The target was a bacterial oxidized purine nucleoside triphosphate hydrolase.

Target sequence: MRQCTLVFVFNQKKQILLAMKKRGFGEGKWNGAGGKVEDGETIIQAASRELAEETGISIAPEKLEARGVLHFHFSSKPEWNQDVNVFVSHGYTGSFEETEEMKPEWFDTDKIPFDTMWEDDIYWLPRVIEGEKVEFEFYFGDDGLIEEYAEVYGG

Starting minibinder sequence: MIFEFEFEADGAPATQIVDAELDGTARVYLYDAASGKTYDFPIRIDTEKRRRIISKDAPVRYMSPELRKKASENLKKVADELEARKNQ

The predicted pose of the binder on its target:
């Protein structure tokens, strides 16, 4: 299973940083920063690296707080199957501005633009914002829409 | 089997009823006084893989985060009880 990361950053006004992908895969969607885990790094190191590469924001790996794992299954494109490791941080250094690729924006956590985000986000992101650690499975059908999802519970 | 939970969410009372079979098929009824809303949807509890399977059409996305969290905690108690009864 391909390992990926996703990082959400919060400021002191309890706003969440999202960035809109202006072109390419995910164009028109708001999301956190993240990407594939590369050979020779840990998952948390990849989360920190991808955040810096995509946004210019620096957060040391030890400052990232794990919030769980999302398992994605694509019946028509099993090569897309992946685990997304979710992290949050309540502080950061650096800054970024809108670029040709990304439009960053702070959102009040009660005004998250779910209608312009990936369909699964509404099921888990609000719980992560409240400080929960989550584990979900999402099953996408041939039409690219979620057919079924499951919440994994602890023993 | 009928499980009933009374709890608070968002500063107001909530009631959850779970009607579950030993095979894991179940239906959730939830009243949330904070919003005045009632929720009614099926789930499947898979005690072997320790997960709850929910249709995308279930109204879970409309629940507040606190309501969802506490309702999930109660569903784990149901799952634990189903698991215990299977081992008897």
């Amino acid at each position: 299973m391909r390992q990926c990361t996703l990082v959400f950053v919060f400021n002191q006004k309890k706003q969440i940083l999202l960035a809109m992908k202006k072109r390419g895969f995910g164009e028109g969607k708001w999301n956190g920063a993240g990407g594939k885990v590369e050979d020779g790094e840990t998952i948390i190191q990849a989360a920190s690296r991808e955040l810096a590469e995509e946004t210019g924001i620096s957060i040391a790996p030890e400052k990232l707080e794990a919030r769980g794992v999302l398992h994605f299954h694509f019946s028509s494109k099993p090569e897309w199957n992946q685990d997304v490791n979710v992290f949050v941080s309540h502080g950061y250094t650096g800054s970024f501005e809108e670029t040709e690729e990304m439009k960053p924006e702070w959102f009040d956590t009660d005004k998250i633009p779910f209608d312009t985000m990936w369909e699964d986000d509404i099921y888990w992101l609000p719980r992560v914002i409240e400080g929960e650690k989550v584990e979900f499975e999402f099953y996408f059908g041939d039409d690219g829409l979620i057919e079924e999802y499951a919440e994994v519970y602890g023993g | 089997m009928i499980f009933e939970f009374e709890f608070e969410a968002d500063g107001a009372p909530a009631t959850q009823i779970v009607d579950a079979e030993l095979d894991g098929t179940a239906r959730v009824y939830l009243y949330d006084a904070a919003s005045g809303k009632t929720y009614d949807f099926p789930i499947r509890i898979d005690t072997e893989k320790r997960r709850r399977i929910i249709s995308k059409d279930a109204p879970v996305r409309y629940m507040s985060p606190e309501l969802r969290k506490k309702a999930s905690e109660n569903l784990k108690k149901v799952a634990d009880e189903l698991e215990a009864r299977k081992n008897q």

All structures and effects on binding were computed, and none was tested experimentally.

The first mutant changed binder arginine 68 to methionine and alanine 79 to arginine, and it underperformed the starting design in silico. From the binder's helix, Arg68 had hydrogen-bonded to the backbone of target Ile122 and Tyr123, while Ala79 had rested on target Tyr153. Methionine's side chain cannot donate such bonds, but the mutant could not be placed reliably, and neither substitution was tested alone.

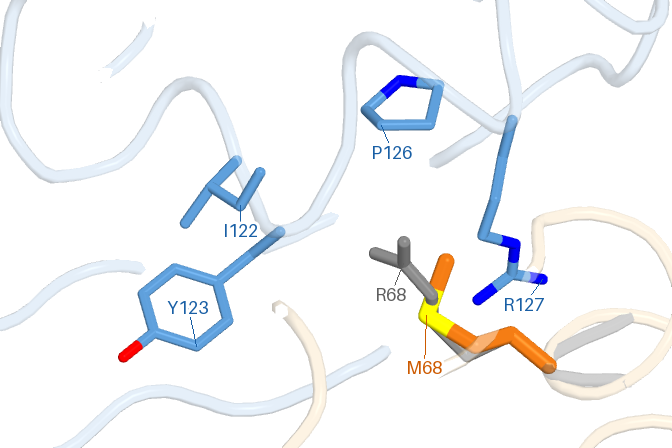
Arginine 68 to methionine, overlaid on the earlier pose, with the old side chain gray, the new one orange, and target Ile122, Tyr123, Pro126 and Arg127 blue. Here and below, any dashes link polar atoms that lie close in one sampled model; the discussion ignores those that don't recur across predictions.

Changing binder arginine 52 to isoleucine came out far ahead in the prediction. This strand residue kept its backbone hydrogen bond to target Glu151 and its contact with target Tyr153. Its salt bridge to Glu151 disappeared, but binder Lys76 formed one instead. Isoleucine favors strands and probably offered the aromatic ring a better hydrophobic partner. This mutant became the current lead.

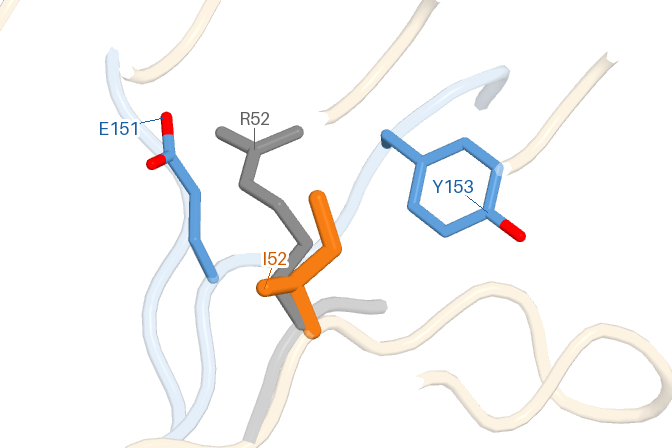
Arginine 52 to isoleucine, beside target Glu151 and Tyr153.

Together, binder isoleucine 54 to arginine and lysine 69 to tyrosine were predicted to be neutral. Position 54 still paired its backbone with target Tyr149 and lay against that residue, while position 69 still touched target Glu132. Neither substitution was kept.

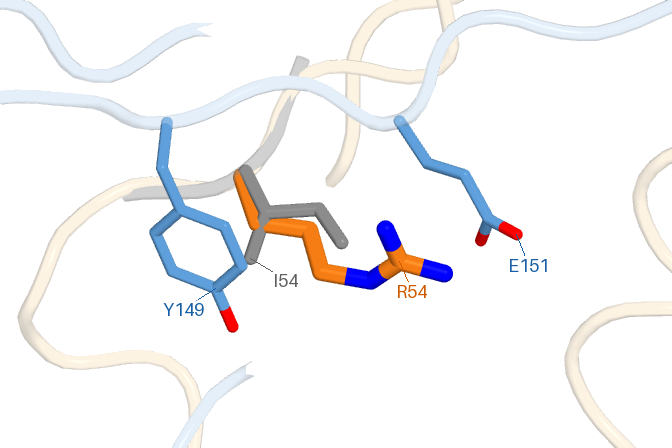
Isoleucine 54 to arginine, near target Tyr149 and Glu151.

The substitution of binder isoleucine 52 to valine came out behind the current lead in the prediction. Valine preserved the contacts with target Glu151 and Tyr153 but, being one carbon smaller, may have covered the ring less fully.

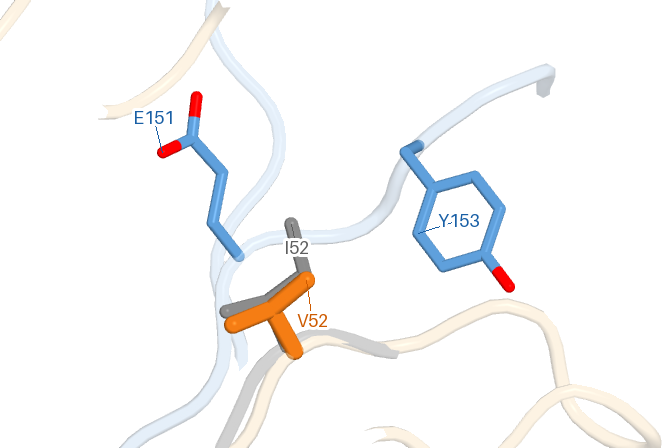
Isoleucine 52 to valine, with target Glu151 and Tyr153.

Changing binder proline 65 to arginine made no appreciable difference in silico. Arginine maintained the contact with target Pro126 and added a hydrogen bond to the backbone of target Thr109, perhaps offset by the cost of ordering a flexible side chain. The current lead retained proline.

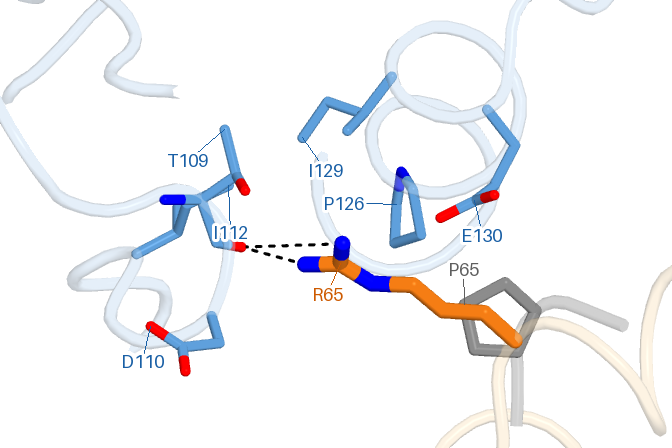
Proline 65 to arginine, among target residues including Thr109, Pro126 and Glu130.

A mutant combining binder isoleucine 52 to glutamate with lysine 56 to glutamate was predicted to be strongly deleterious. Ile52 had paired with target Glu151, and Lys56 with target Glu147, both through the backbone. Adding negative charges along this acidic strand plausibly caused repulsion, although no dependable model of the complex emerged to show it.

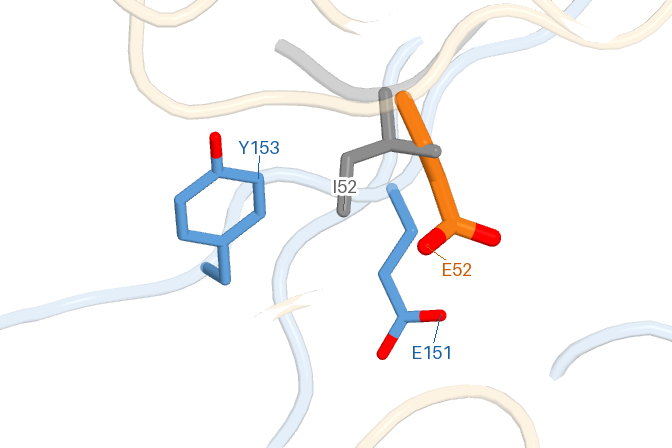
Isoleucine 52 to glutamate, near target Glu151 and Tyr153.

With binder isoleucine 54 changed to tyrosine, the next mutant outperformed the current lead in silico. The backbone hydrogen bond and packing with target Tyr149 persisted, so the gain may have reflected a better fit between two aromatic rings. Tyr54 was carried forward alongside Ile52.

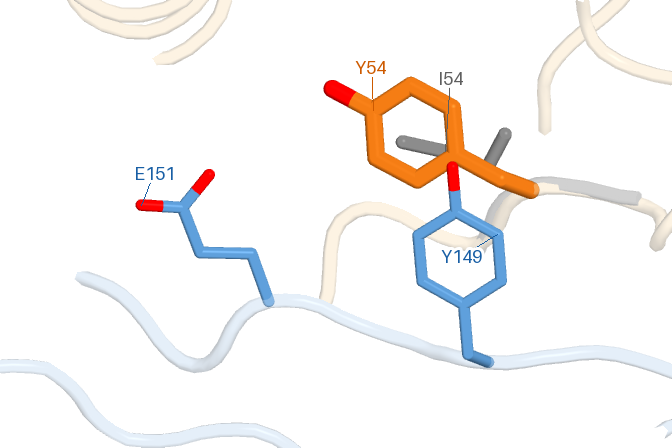
Isoleucine 54 to tyrosine, beside target Tyr149 and Glu151.

Changing binder arginine 51 to proline came out far behind in the prediction. Arginine had formed a salt bridge with target Glu137 and lain against target Ala150 and Val152. The mutant's placement was uncertain, but proline lacks both the charge and a backbone amide hydrogen, and it probably distorted the binding strand.

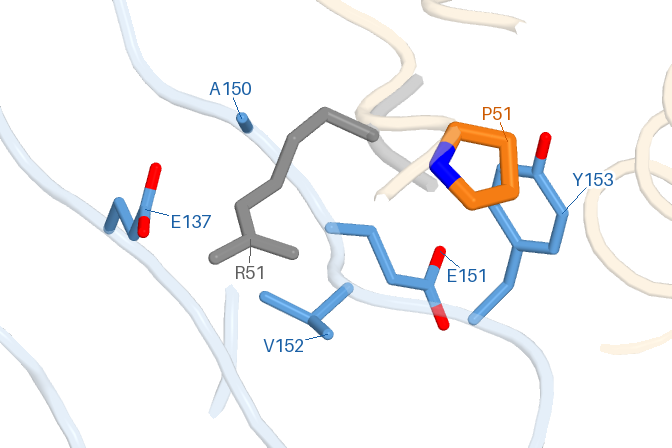
Arginine 51 to proline, overlaid on the earlier pose near target Glu137, Ala150 and Val152.

The mutant carrying binder isoleucine 52 to alanine greatly underperformed in silico. The backbone bond to target Glu151 survived, but contact with target Tyr153 vanished, and binder Lys56 lost its hold on target Glu147. Together with valine, alanine suggested that this position needed enough hydrophobic bulk to cover the ring.

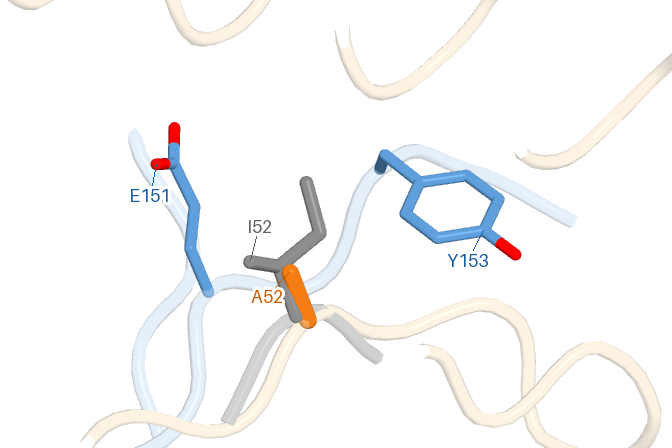
Isoleucine 52 to alanine, with target Glu151 and Tyr153.

The substitution of binder arginine 51 to threonine was predicted to be deleterious. Threonine suits strands and still touched target Ala150 and Val152, which pointed to the lost salt bridge and packing with target Glu137 as the likely cost.

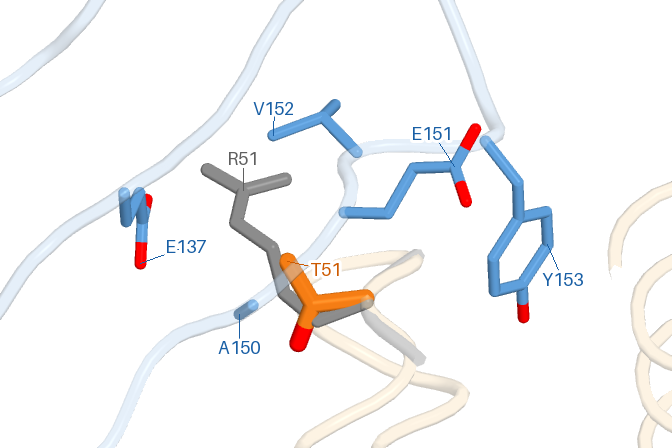
Arginine 51 to threonine, near target Glu137, Ala150 and Val152.

Pairing binder isoleucine 52 to histidine with lysine 76 to tyrosine left the mutant far behind in the prediction. Both new residues touched target Tyr153, but position 76 traded its salt bridge with target Glu151 for a hydrogen bond. That trade, the greater polarity of histidine, or both could have been responsible.

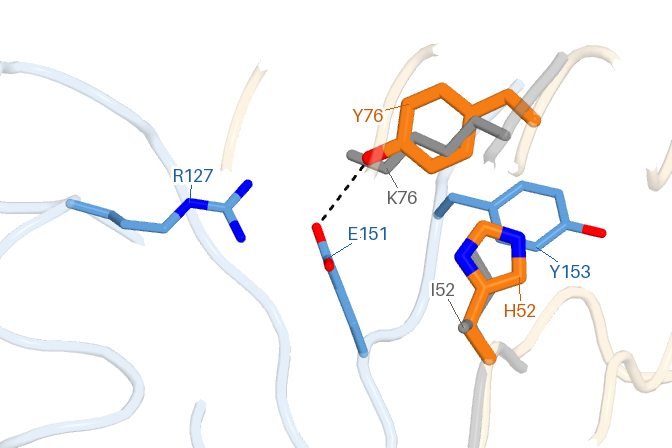
Isoleucine 52 to histidine and lysine 76 to tyrosine, with target Arg127, Glu151 and Tyr153.

Binder aspartate 46 to leucine and arginine 51 to aspartate together underperformed by a wide margin in silico. Position 46 only grazed target Tyr153 in either form, whereas Asp51 put a negative charge beside target Glu137 and lost contact with target Val152. Charge reversal seemed the likelier cause, though it was not isolated.

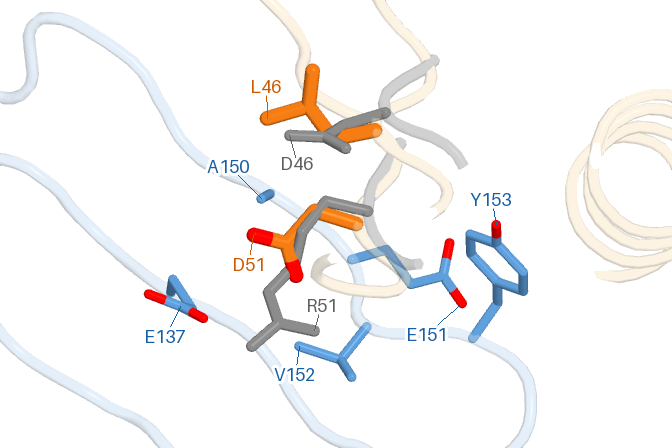
Arginine 51 to aspartate and aspartate 46 to leucine, with target Glu137 and Ala150 through Tyr153.

Changing binder lysine 76 to leucine was predicted to be deleterious. Leucine stayed against target Tyr153 and removed a positive charge near target Arg127, but gave up the salt bridge to target Glu151. Farther away, binder Lys56 and Arg61 lost contact with target Ile146 and Ile122, respectively. These losses may have outweighed any relief from repulsion.

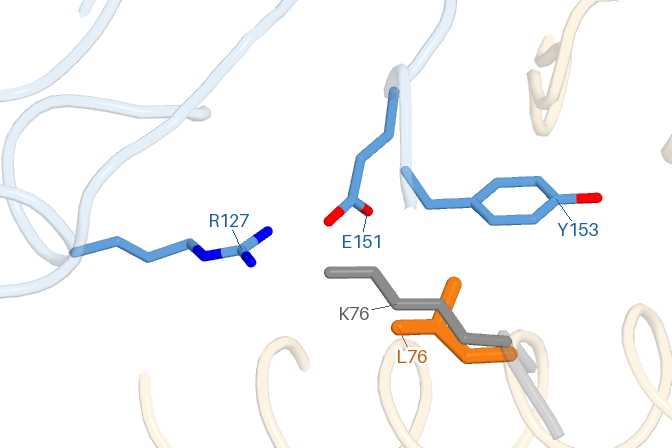
Lysine 76 to leucine, near target Arg127, Glu151 and Tyr153.

The substitution of binder tyrosine 54 to tryptophan came out far behind in the prediction. Tryptophan kept both interactions with target Tyr149, and only the contact between binder Lys56 and target Ile146 was lost. The larger ring may have fitted poorly, but the contacts did not explain so large a drop.

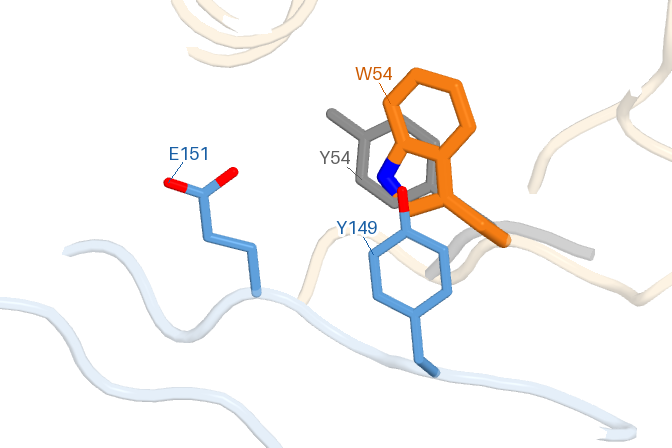
Tyrosine 54 to tryptophan, beside target Tyr149 and Glu151.

Combining binder proline 65 to leucine with lysine 76 to isoleucine was predicted to be beneficial. Where proline had touched only target Pro126, leucine also reached target Arg127 and Glu130. Ile76 kept the contact with target Tyr153, losing both the salt bridge to target Glu151 and the like-charge pairing with Arg127. Elsewhere, binder Arg51 gained a hydrogen bond to target Tyr139 but lost some packing, and binder Lys69 gained a salt bridge to target Glu132. The broader reach of Leu65 was a plausible contributor, but neither substitution could be credited alone. Both entered the current lead.

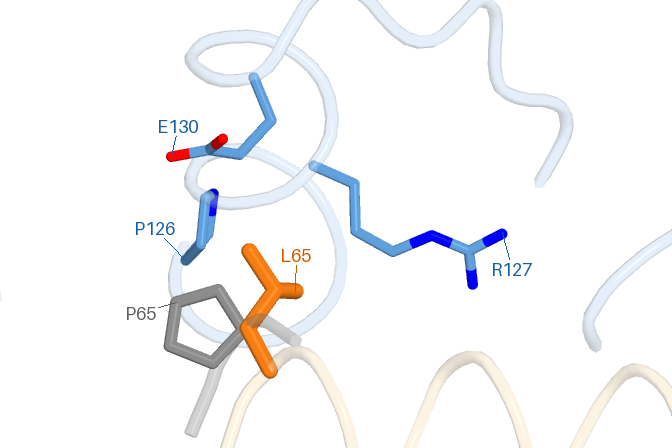
Proline 65 to leucine, with target Pro126, Arg127 and Glu130.

A mutant with binder tyrosine 54 to isoleucine and arginine 61 to lysine underperformed in silico. Position 54 still met target Tyr149, and position 61 still met target Ile122 and Tyr123. The result agreed with the earlier preference for tyrosine over isoleucine and left the effect of lysine unresolved.

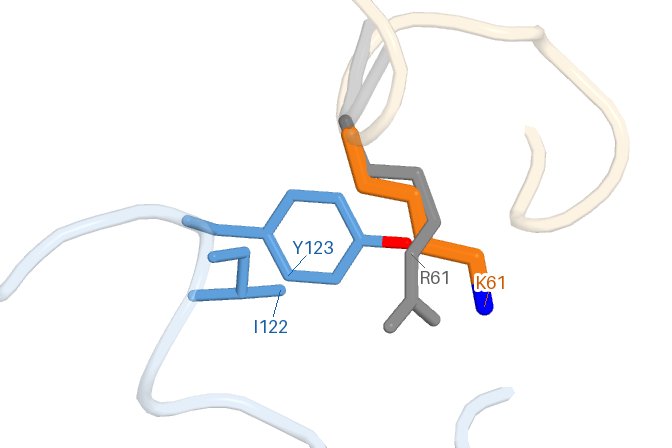
Arginine 61 to lysine, beside target Ile122 and Tyr123.

Changing binder arginine 61 to tryptophan came out behind in the prediction. Either side chain lay against target Ile122 and Tyr123, so the contacts offered no clear explanation. A flexible, positive residue may have better suited this loop position near target Glu119.

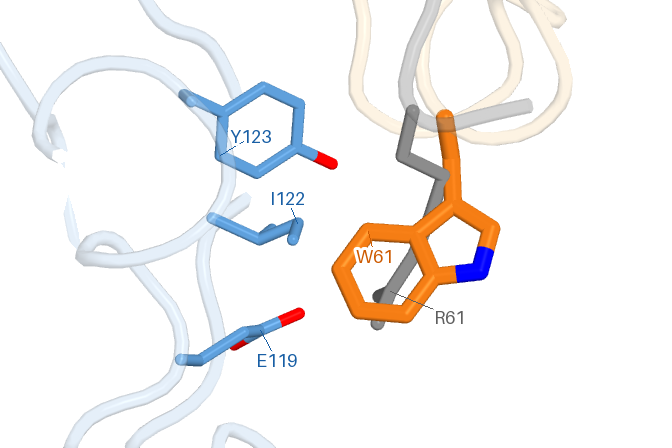
Arginine 61 to tryptophan, near target Glu119, Ile122 and Tyr123.

The best design overall carried arginine 52 to isoleucine, isoleucine 54 to tyrosine, proline 65 to leucine and lysine 76 to isoleucine. It came out far ahead of the start in the prediction, with a confidently modeled interface.

Final sequence: MIFEFEFEADGAPATQIVDAELDGTARVYLYDAASGKTYDFPIRIDTEKRRIIYSKDAPVRYMSLELRKKASENLIKVADELEARKNQ

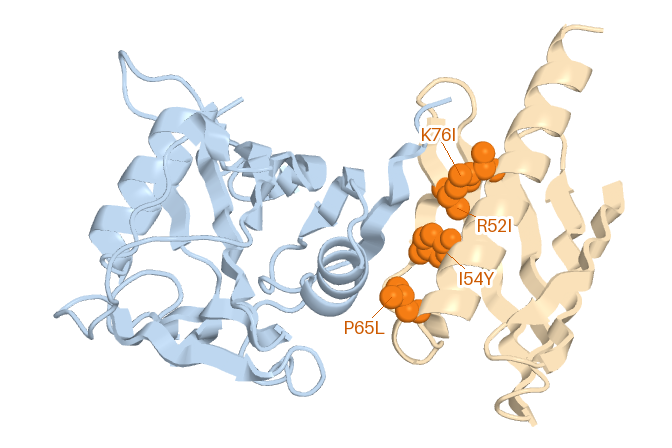
The whole final complex, with the target pale blue, the binder pale orange and the side chains that differ from the start as orange spheres.

The predictions favored a binder strand paired backbone to backbone with the target strand from Glu147 to Tyr153. Along the binder strand, they preferred arginine at 51 to meet target Glu137, isoleucine at 52 against target Tyr153, and tyrosine at 54 against target Tyr149. On the binder's helix, they favored hydrophobic Leu65 and Ile76 as a pair, facing the target helix around Pro126 and target Tyr153, respectively. Binder Arg61 and Arg68 remained against the target helix near Ile122, and binder Lys69 paired with target Glu132.

The predictions argued against proline or loss of the positive charge at binder position 51, arginine or smaller side chains in place of Ile52, tryptophan at 54 or 61, and leucine alone at 76. Less directly, the double mutants argued against adding acidic residues along the already acidic target strand.